The target was a MoaD/ThiS family protein from Chloroflexota.

Target sequence: MGTKANVATVHIPAHWRDLAGGRETIEVSGNTLQRVLEGIAREAPELGAILMDGSTLRGEVAIAIDSEVTENDPLQPVPEGAEIFLIPAIAGGS

Starting antibody Fv, with heavy (H:) and light (L:) chains each numbered sequentially: VH: QVQLVQSGAEVKKPGASVKVSCKASGYTSTSKSFNWMRQAPGQGLEWMGWIAVYGGITKYADKFQGRVTFTLDTSISTAYMELSRLRSDDTAVYYCARKGRGTRAFAYWGQGTLVTVSS VL: DVVMTQSPLSLPVTLGQPASISCRSSQSVVLRSGVTFLHWYLQKPGQSPQLLIYKVSNRYSGVPDRFSGSGSGTDFTLKISRVEAEDVGVYYCMQGHQFPRTFGQGTKLEIK

Predicted complex (target, then binder):
Amino acid sequence: MGTKANVATVHIPAHWRDLAGGRETIEVSGNTLQRVLEGIAREAPELGAILMDGSTLRGEVAIAIDSEVTENDPLQPVPEGAEIFLIPAIAGGS
Amino acid sequence: QVQLVQSGAEVKKPGASVKVSCKASGYTSTSKSFNWMRQAPGQGLEWMGWIAVYGGITKYADKFQGRVTFTLDTSISTAYMELSRLRSDDTAVYYCARKGRGTRAFAYWGQGTLVTVSS
Amino acid sequence: DVVMTQSPLSLPVTLGQPASISCRSSQSVVLRSGVTFLHWYLQKPGQSPQLLIYKVSNRYSGVPDRFSGSGSGTDFTLKISRVEAEDVGVYYCMQGHQFPRTFGQGTKLEIK
């Protein structure tokens, strides 16, 4: 493999920062939404547990990539340097 | 190509508010993120903050927190910046901008809106 | 906040001669992937800023190849190999690494 995966900046809402050691952001590697979620789980396991139901994003969590809310497709591309926002949503658009 | 057109110049008294609009148009124009900068006369550029299409996602530079509000009207692809409790040192040209994909660089800029705050 | 410091602040140049502008960040602006969100803008007299160079060394569409960018870590340079009359204006570096986005003070390039 000689090519590094894209790196994204994940912005963590205040309510969840304790699950990431108090950090406001973390950097994670991944070219797709699935890979980014796996990266979050490695970097901040407690945060990953809140976001994921098994290998998929929980229905009450929304994600915006570069200002656009996603449909939570695990194959959704994540470009290099993307800014990702984690959004706790009660009923979400699901 | 994206084109950003801002509202016209404004003259305000100290203590008032101003609301500047920025309409996006062009080939792929949609209600996406907008960044706001300002430039006081003879001075450099200062980032004021950013708003995403998601209505609750904003970032404000600390200097403007509590005085500035960004909103979007997605139906007309227009962003608004409202600055309240104006002071004379808020006199500046205000710019909206949108970043280029994958760069975090401002590739598209509005023409600027001069706001003059004077007694 | 990341402080961006440019030098020189005033740069008189003879037409046809090279010019060089330095930009230094108060902390690293590099993602762990190596990607660096350091950008250069030109603001010509009476105009809005325009993007020249993004991510250190990539020329934006329509930018002449006499403009080049280099650097790493905290030290970055914009070079103009041969200055032309249309290059007059104020050059700004900016970091897109973190919020708030921050600009250098500007370098005013003039033909002497």

All structures and effects on binding described here were predicted by computation, not measured.

## Mutant 1: H:K99R

H:Lys99 in CDR-H3 formed a salt bridge with the target's Asp66. Replacing it with arginine left computed binding about level. Arginine bridged to both Asp66 and Glu83 of the target, but the added partner brought no clear gain, suggesting that either positive side chain sufficed. The starting sequence remained the working design, the best so far and the parent of the next mutant.

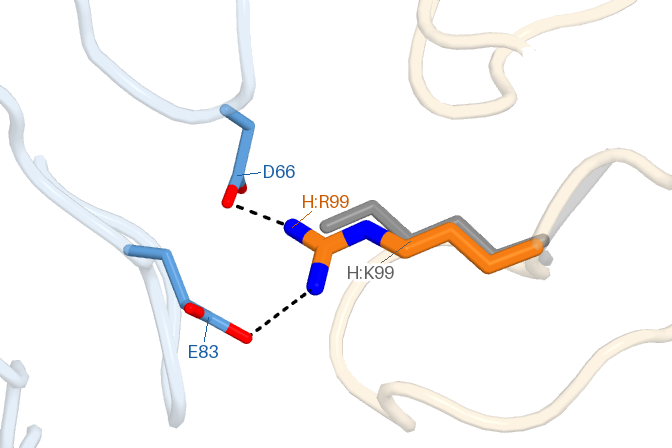
H:K99R beside target Asp66 and Glu83, with the old side chain gray, the new one orange and target residues blue. These views use one predicted model apiece and draw its polar contacts as dashes; the discussion ignores those that don't recur across predictions.

## Mutant 2: L:R32W

Tryptophan replaced L:Arg32 in CDR-L1, which lay against the target's strand residue Glu27 and shared backbone-mediated hydrogen bonds with it. The modelled interface deteriorated, and the antibody could no longer be placed reliably. A bulky, neutral ring was probably a poor substitute for a flexible cation beside an acidic residue.

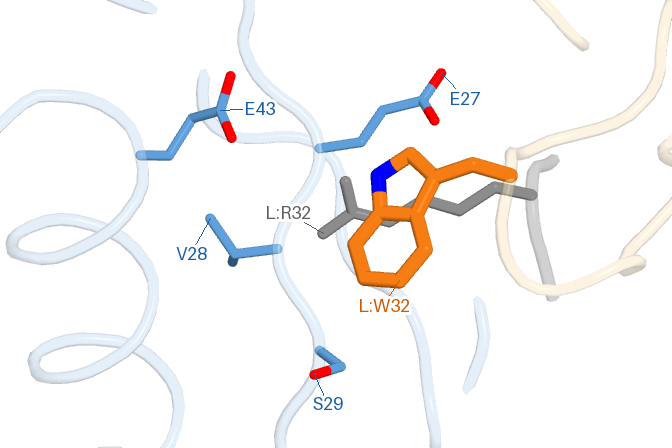
L:R32W with target Glu27, Val28, Ser29 and Glu43.

## Mutant 3: H:S33I

H:Ser33 in CDR-H1, which only grazed the target's Ser67, became isoleucine. This mutation was expected to hurt. No dependable binding arrangement emerged, perhaps because a branched hydrocarbon crowded a spot suited to a small polar group.

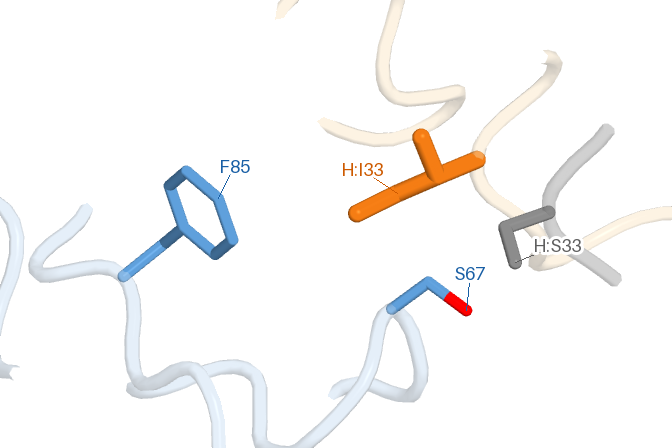
H:S33I with target Ser67 and Phe85.

## Mutant 4: H:R104Q

In CDR-H3, H:Arg104 hydrogen-bonded to target Thr9 and the backbone of target Gly81 while resting against target Glu83. With glutamine in its place, computed binding went down and the docking became uncertain. Glutamine can donate hydrogen bonds, but it likely lacked the reach and charge to serve these partners together.

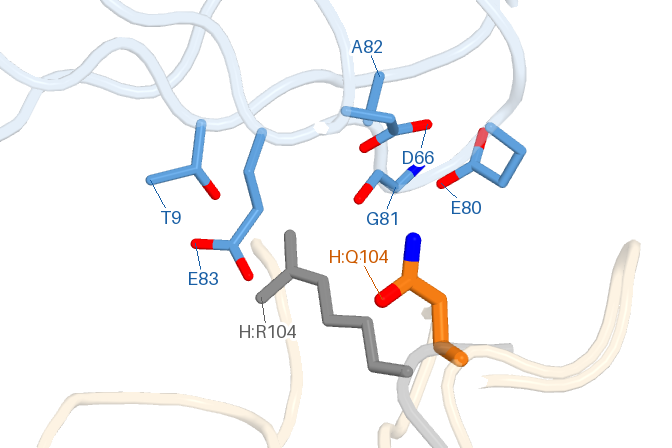
H:R104Q laid onto the working design's pose, near target Thr9, Gly81 and Glu83.

## Mutant 5: L:R101Y

L:Arg101 in CDR-L3, a salt-bridge partner of the target's Glu83, was changed to tyrosine. The modelled interface deteriorated, leaving no trustworthy picture of the new contacts. Loss of the charge pair was the simplest explanation.

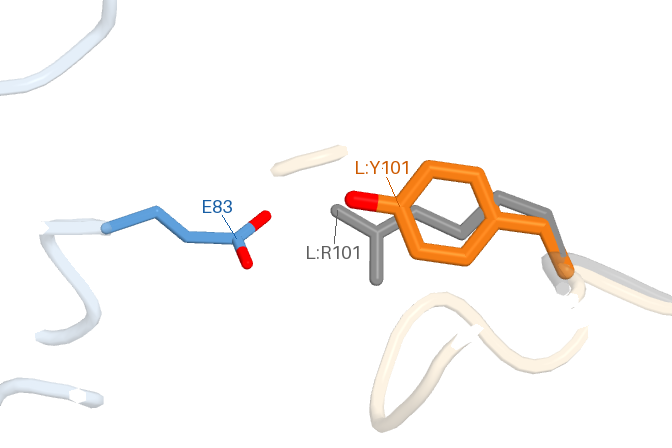
L:R101Y superimposed on the working design's pose, with target Glu83.

## Mutant 6: H:Y54F

H:Tyr54 in CDR-H2 leaned on the target's Val69, and mutation to phenylalanine removed only its hydroxyl. The change was expected neither to help nor to hurt. Phenylalanine kept the same contact, so the ring appeared to be the useful part. The working design retained tyrosine.

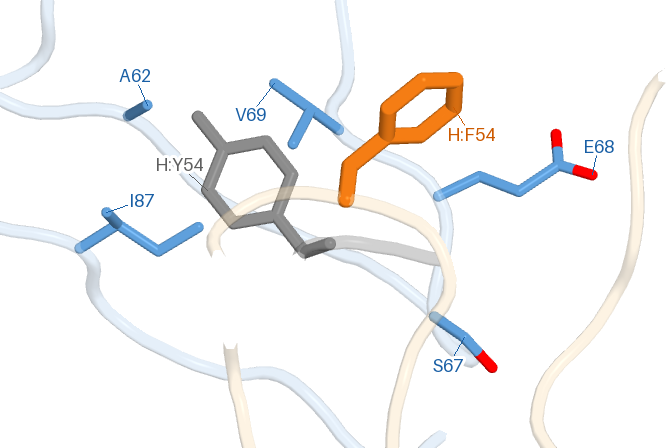
H:Y54F among target Ala62, Val69 and Ile87.

## Mutant 7: H:R104N

Asparagine took the place of H:Arg104, the residue spanning target Thr9, Gly81 and Glu83. Computed binding fell, and the complex had no well-defined geometry. Asparagine is neutral and even shorter than glutamine, so both mutants suggested that polarity alone could not replace arginine's length and charge.

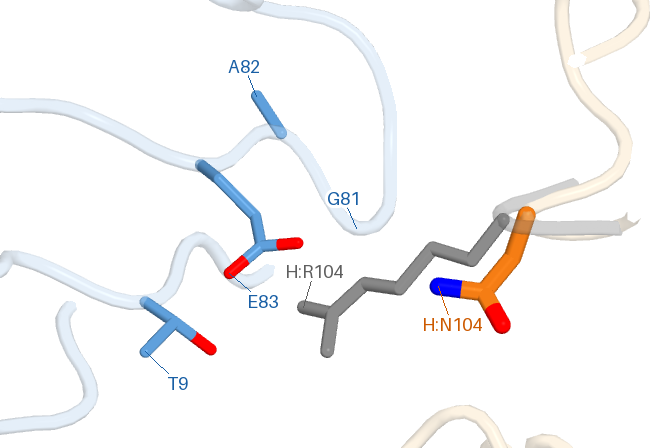
H:R104N laid onto the working design's pose, with target Thr9, Gly81, Ala82 and Glu83.

## Mutant 8: H:K32N

H:Lys32 in CDR-H1 made only a glancing contact with the target's Glu68. Exchanging it for asparagine was expected to hurt, and the binder's position became doubtful. So faint a contact hardly explained the result, although lysine may have attracted the acidic loop from a distance.

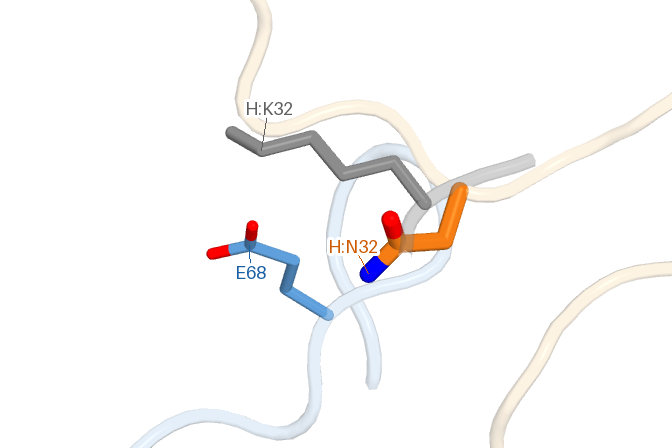
H:K32N with target Glu68.

## Mutant 9: L:F37Y

L:Phe37 in CDR-L1 sat against the target's Gly81 and here became tyrosine. The modelled interface deteriorated, with no convincing placement of the antibody. Because glycine lets a ring approach the backbone closely, the added hydroxyl may have found neither room nor a hydrogen-bond partner.

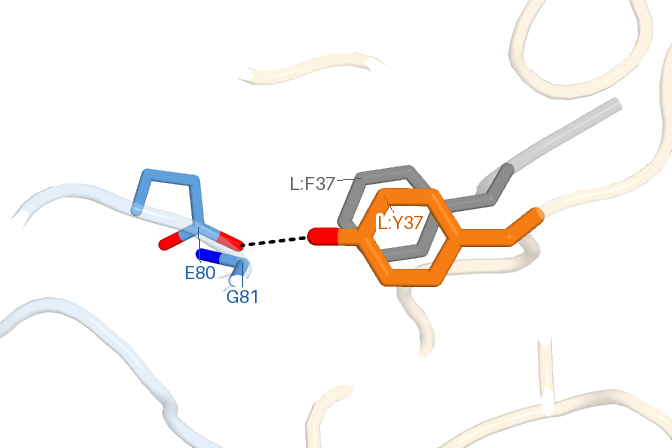
L:F37Y with target Glu80 and Gly81.

## Mutant 10: L:R101F

Phenylalanine was substituted for L:Arg101, which paired with the target's Glu83. Computed binding dropped, and the bound orientation was unresolved. Aromatic rings with and without a hydroxyl had now both fared worse than arginine, pointing to a need for positive charge.

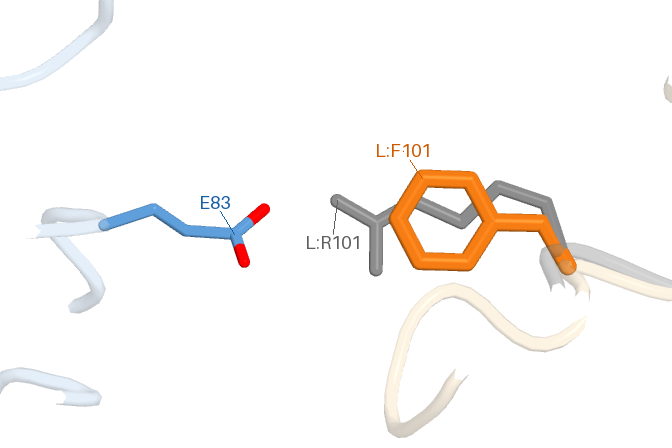
L:R101F superimposed on the working design's pose, with target Glu83.

## Mutant 11: H:A52M

H:Ala52 in CDR-H2, which scarcely reached the target's Ser67, was lengthened to methionine. The modelled interface improved greatly. Methionine packed against target Ala64, Ser67 and Phe85, and its flexible, nonpolar chain probably filled space over the strands that alanine had left empty. This mutant became the working design.

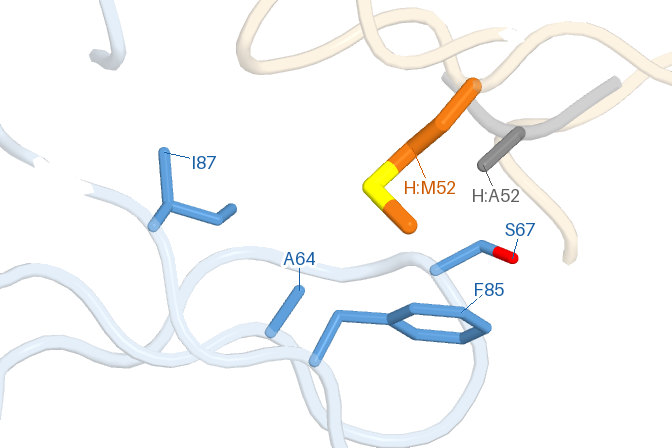
H:A52M with target Ala64, Ser67, Phe85 and Ile87.

## Mutant 12: H:K59D

H:Lys59 in CDR-H2 lay near another positive residue, Arg17 in a target helix. Aspartate reversed the charge on the binder's side, and computed binding went down. The new residue made no lasting target contact, although elsewhere H:Lys32 settled against target Glu68.

These contacts did not explain the loss. Aspartate may have been too short to pair with the arginine while adding negative charge opposite a largely acidic site. Lysine was kept.

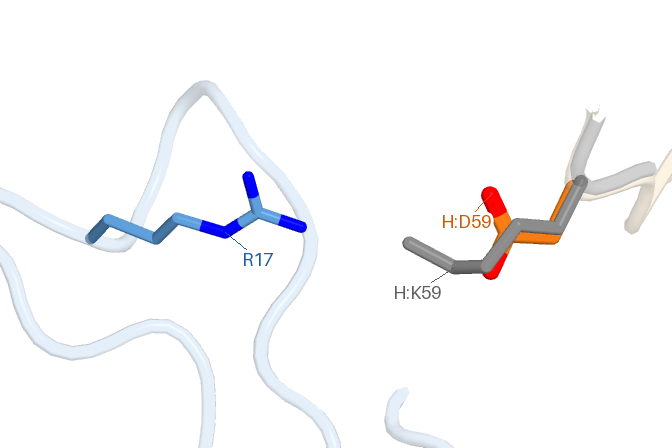
H:K59D with target Arg17.

## Mutant 13: H:G55K

Lysine replaced H:Gly55 in CDR-H2, which just brushed the target's Ile87. The mutation was expected to help, and it joined H:A52M in the working design. The lysine lightly touched target Ala89, while H:Lys32 came to rest on target Glu68. That second contact had also appeared with H:K59D, so it was no sure sign of a gain. Extra positive charge facing an acidic target was a plausible contributor.

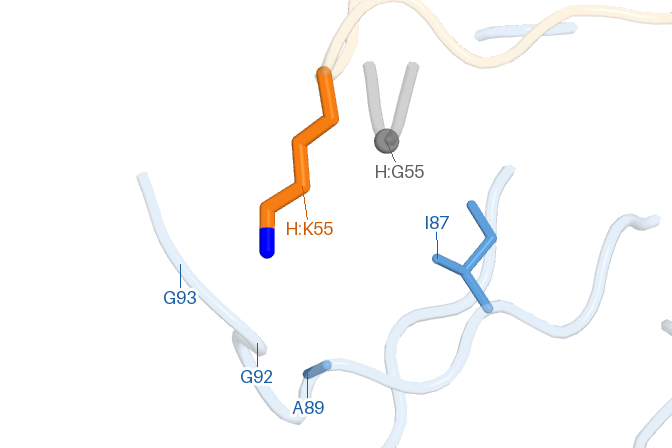
H:G55K with target Ile87, Ala89, Gly92 and Gly93.

## Mutant 14: H:K55E

The new H:Lys55, in marginal contact with target Ala89, was switched to glutamate. The modelled interface deteriorated, and glutamate found no consistent partner. This fitted a preference for positive charge at the position, though no salt bridge was seen to confirm it. The working design kept lysine.

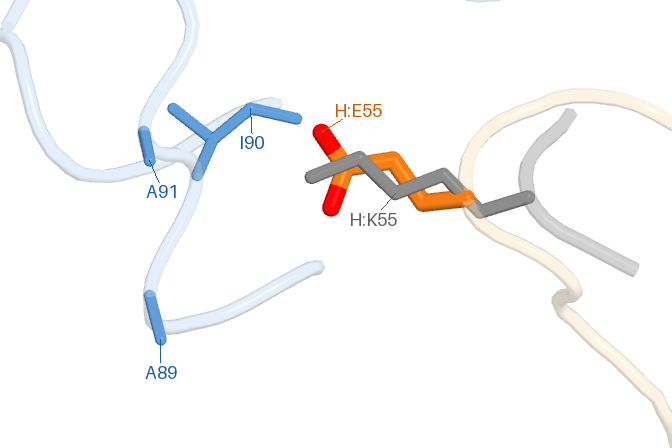
H:K55E with target Ala89, Ile90 and Ala91.

## Mutant 15: L:V30S

L:Val30 in CDR-L1 had no persistent contact with the target. When it became serine, computed binding went up. Serine only skimmed the target's Glu27, too little to account for the gain. A smaller polar residue may have helped the loop present its neighbours L:Leu31 and L:Arg32. The mutation was carried forward.

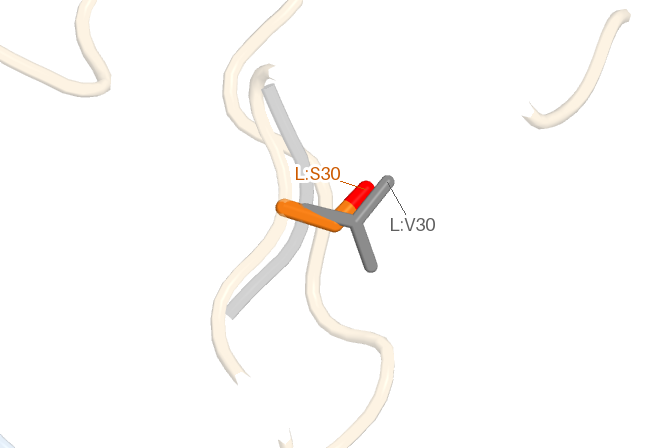
L:V30S, with no target residue near enough to be drawn.

## Mutant 16: H:Y54F

Phenylalanine was tried again at H:Tyr54, whose ring now lay against target Ala62, Val69 and Ile87. The modelled interface was essentially unchanged. The same contacts persisted, again suggesting that this nonpolar patch had little use for the hydroxyl. Tyrosine stayed.

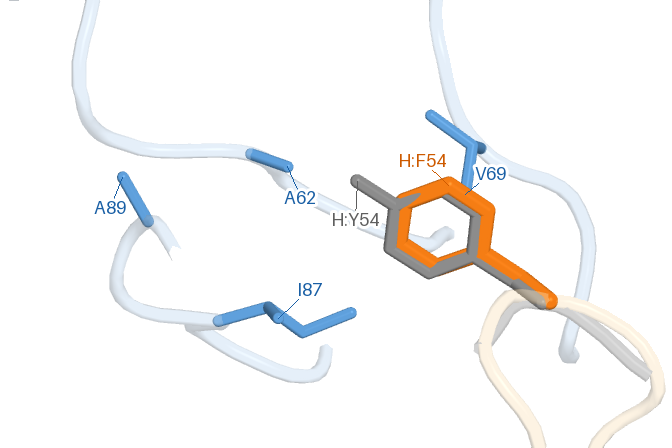
H:Y54F with target Ala62, Val69, Ile87 and Ala89.

## Mutant 17: H:K99R

Arginine was also revisited at H:Lys99, which by now formed its salt bridge with target Glu83. Computed binding held roughly steady. Arginine paired with target Asp66 and Glu83, the backbone of H:Gly102 hydrogen-bonded to that same aspartate, and H:Lys59 no longer sat close to target Arg17. The cost of stripping water from charged groups may have offset these apparent gains. The mutation was not adopted.

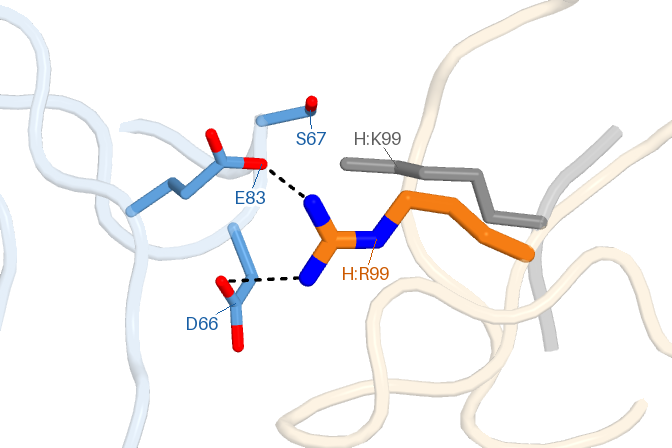
H:K99R with target Asp66, Ser67 and Glu83.

## What the target wanted from a binder

The best design overall was H:A52M/H:G55K/L:V30S, whose computed binding was far above that of the start.

Final sequence: VH: QVQLVQSGAEVKKPGASVKVSCKASGYTSTSKSFNWMRQAPGQGLEWMGWIMVYKGITKYADKFQGRVTFTLDTSISTAYMELSRLRSDDTAVYYCARKGRGTRAFAYWGQGTLVTVSS VL: DVVMTQSPLSLPVTLGQPASISCRSSQSVSLRSGVTFLHWYLQKPGQSPQLLIYKVSNRYSGVPDRFSGSGSGTDFTLKISRVEAEDVGVYYCMQGHQFPRTFGQGTKLEIK

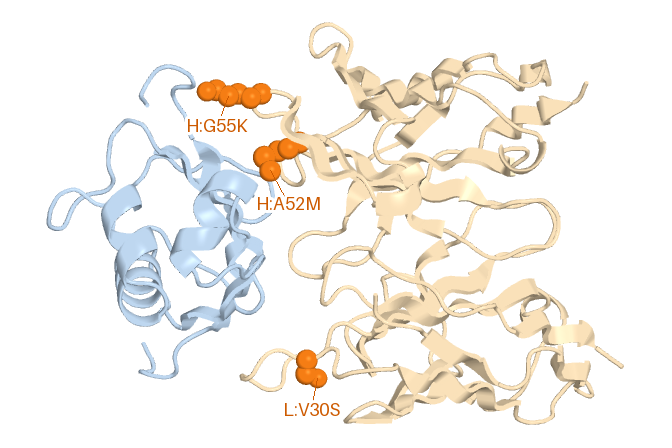
The whole final complex, with the target pale blue, the binder pale orange and side chains that differ from the start as orange spheres.

The predictions favored nonpolar side chains from CDR-H2 over the target's Ala62, Ala64, Val69, Phe85 and Ile87. H:Met52 gave the largest gain, alongside an aromatic ring at H:54, where tyrosine and phenylalanine served about equally. H:Trp50, H:Ile57 and the light chain's L:Phe99 also covered this surface, though they were never varied.

Around the target's Glu83, the models preferred long, positive side chains: arginine at H:104 and L:101, and lysine or arginine at H:99. They also favored lysine at H:32, H:55 and H:59 over the alternatives tried, even without salt bridges. CDR-L1 met target Val7, Glu27, Glu80 and Gly81, and did best with L:Arg32, L:Phe37 and a small polar L:Ser30. Serine was likewise preferred at H:33, where it hydrogen-bonded to target Ser67 in the final model.

The predictions argued against trading interface arginines for aromatic rings or shorter amides, placing acidic residues at H:55 or H:59, and adding bulk at H:33 or a hydroxyl at L:37.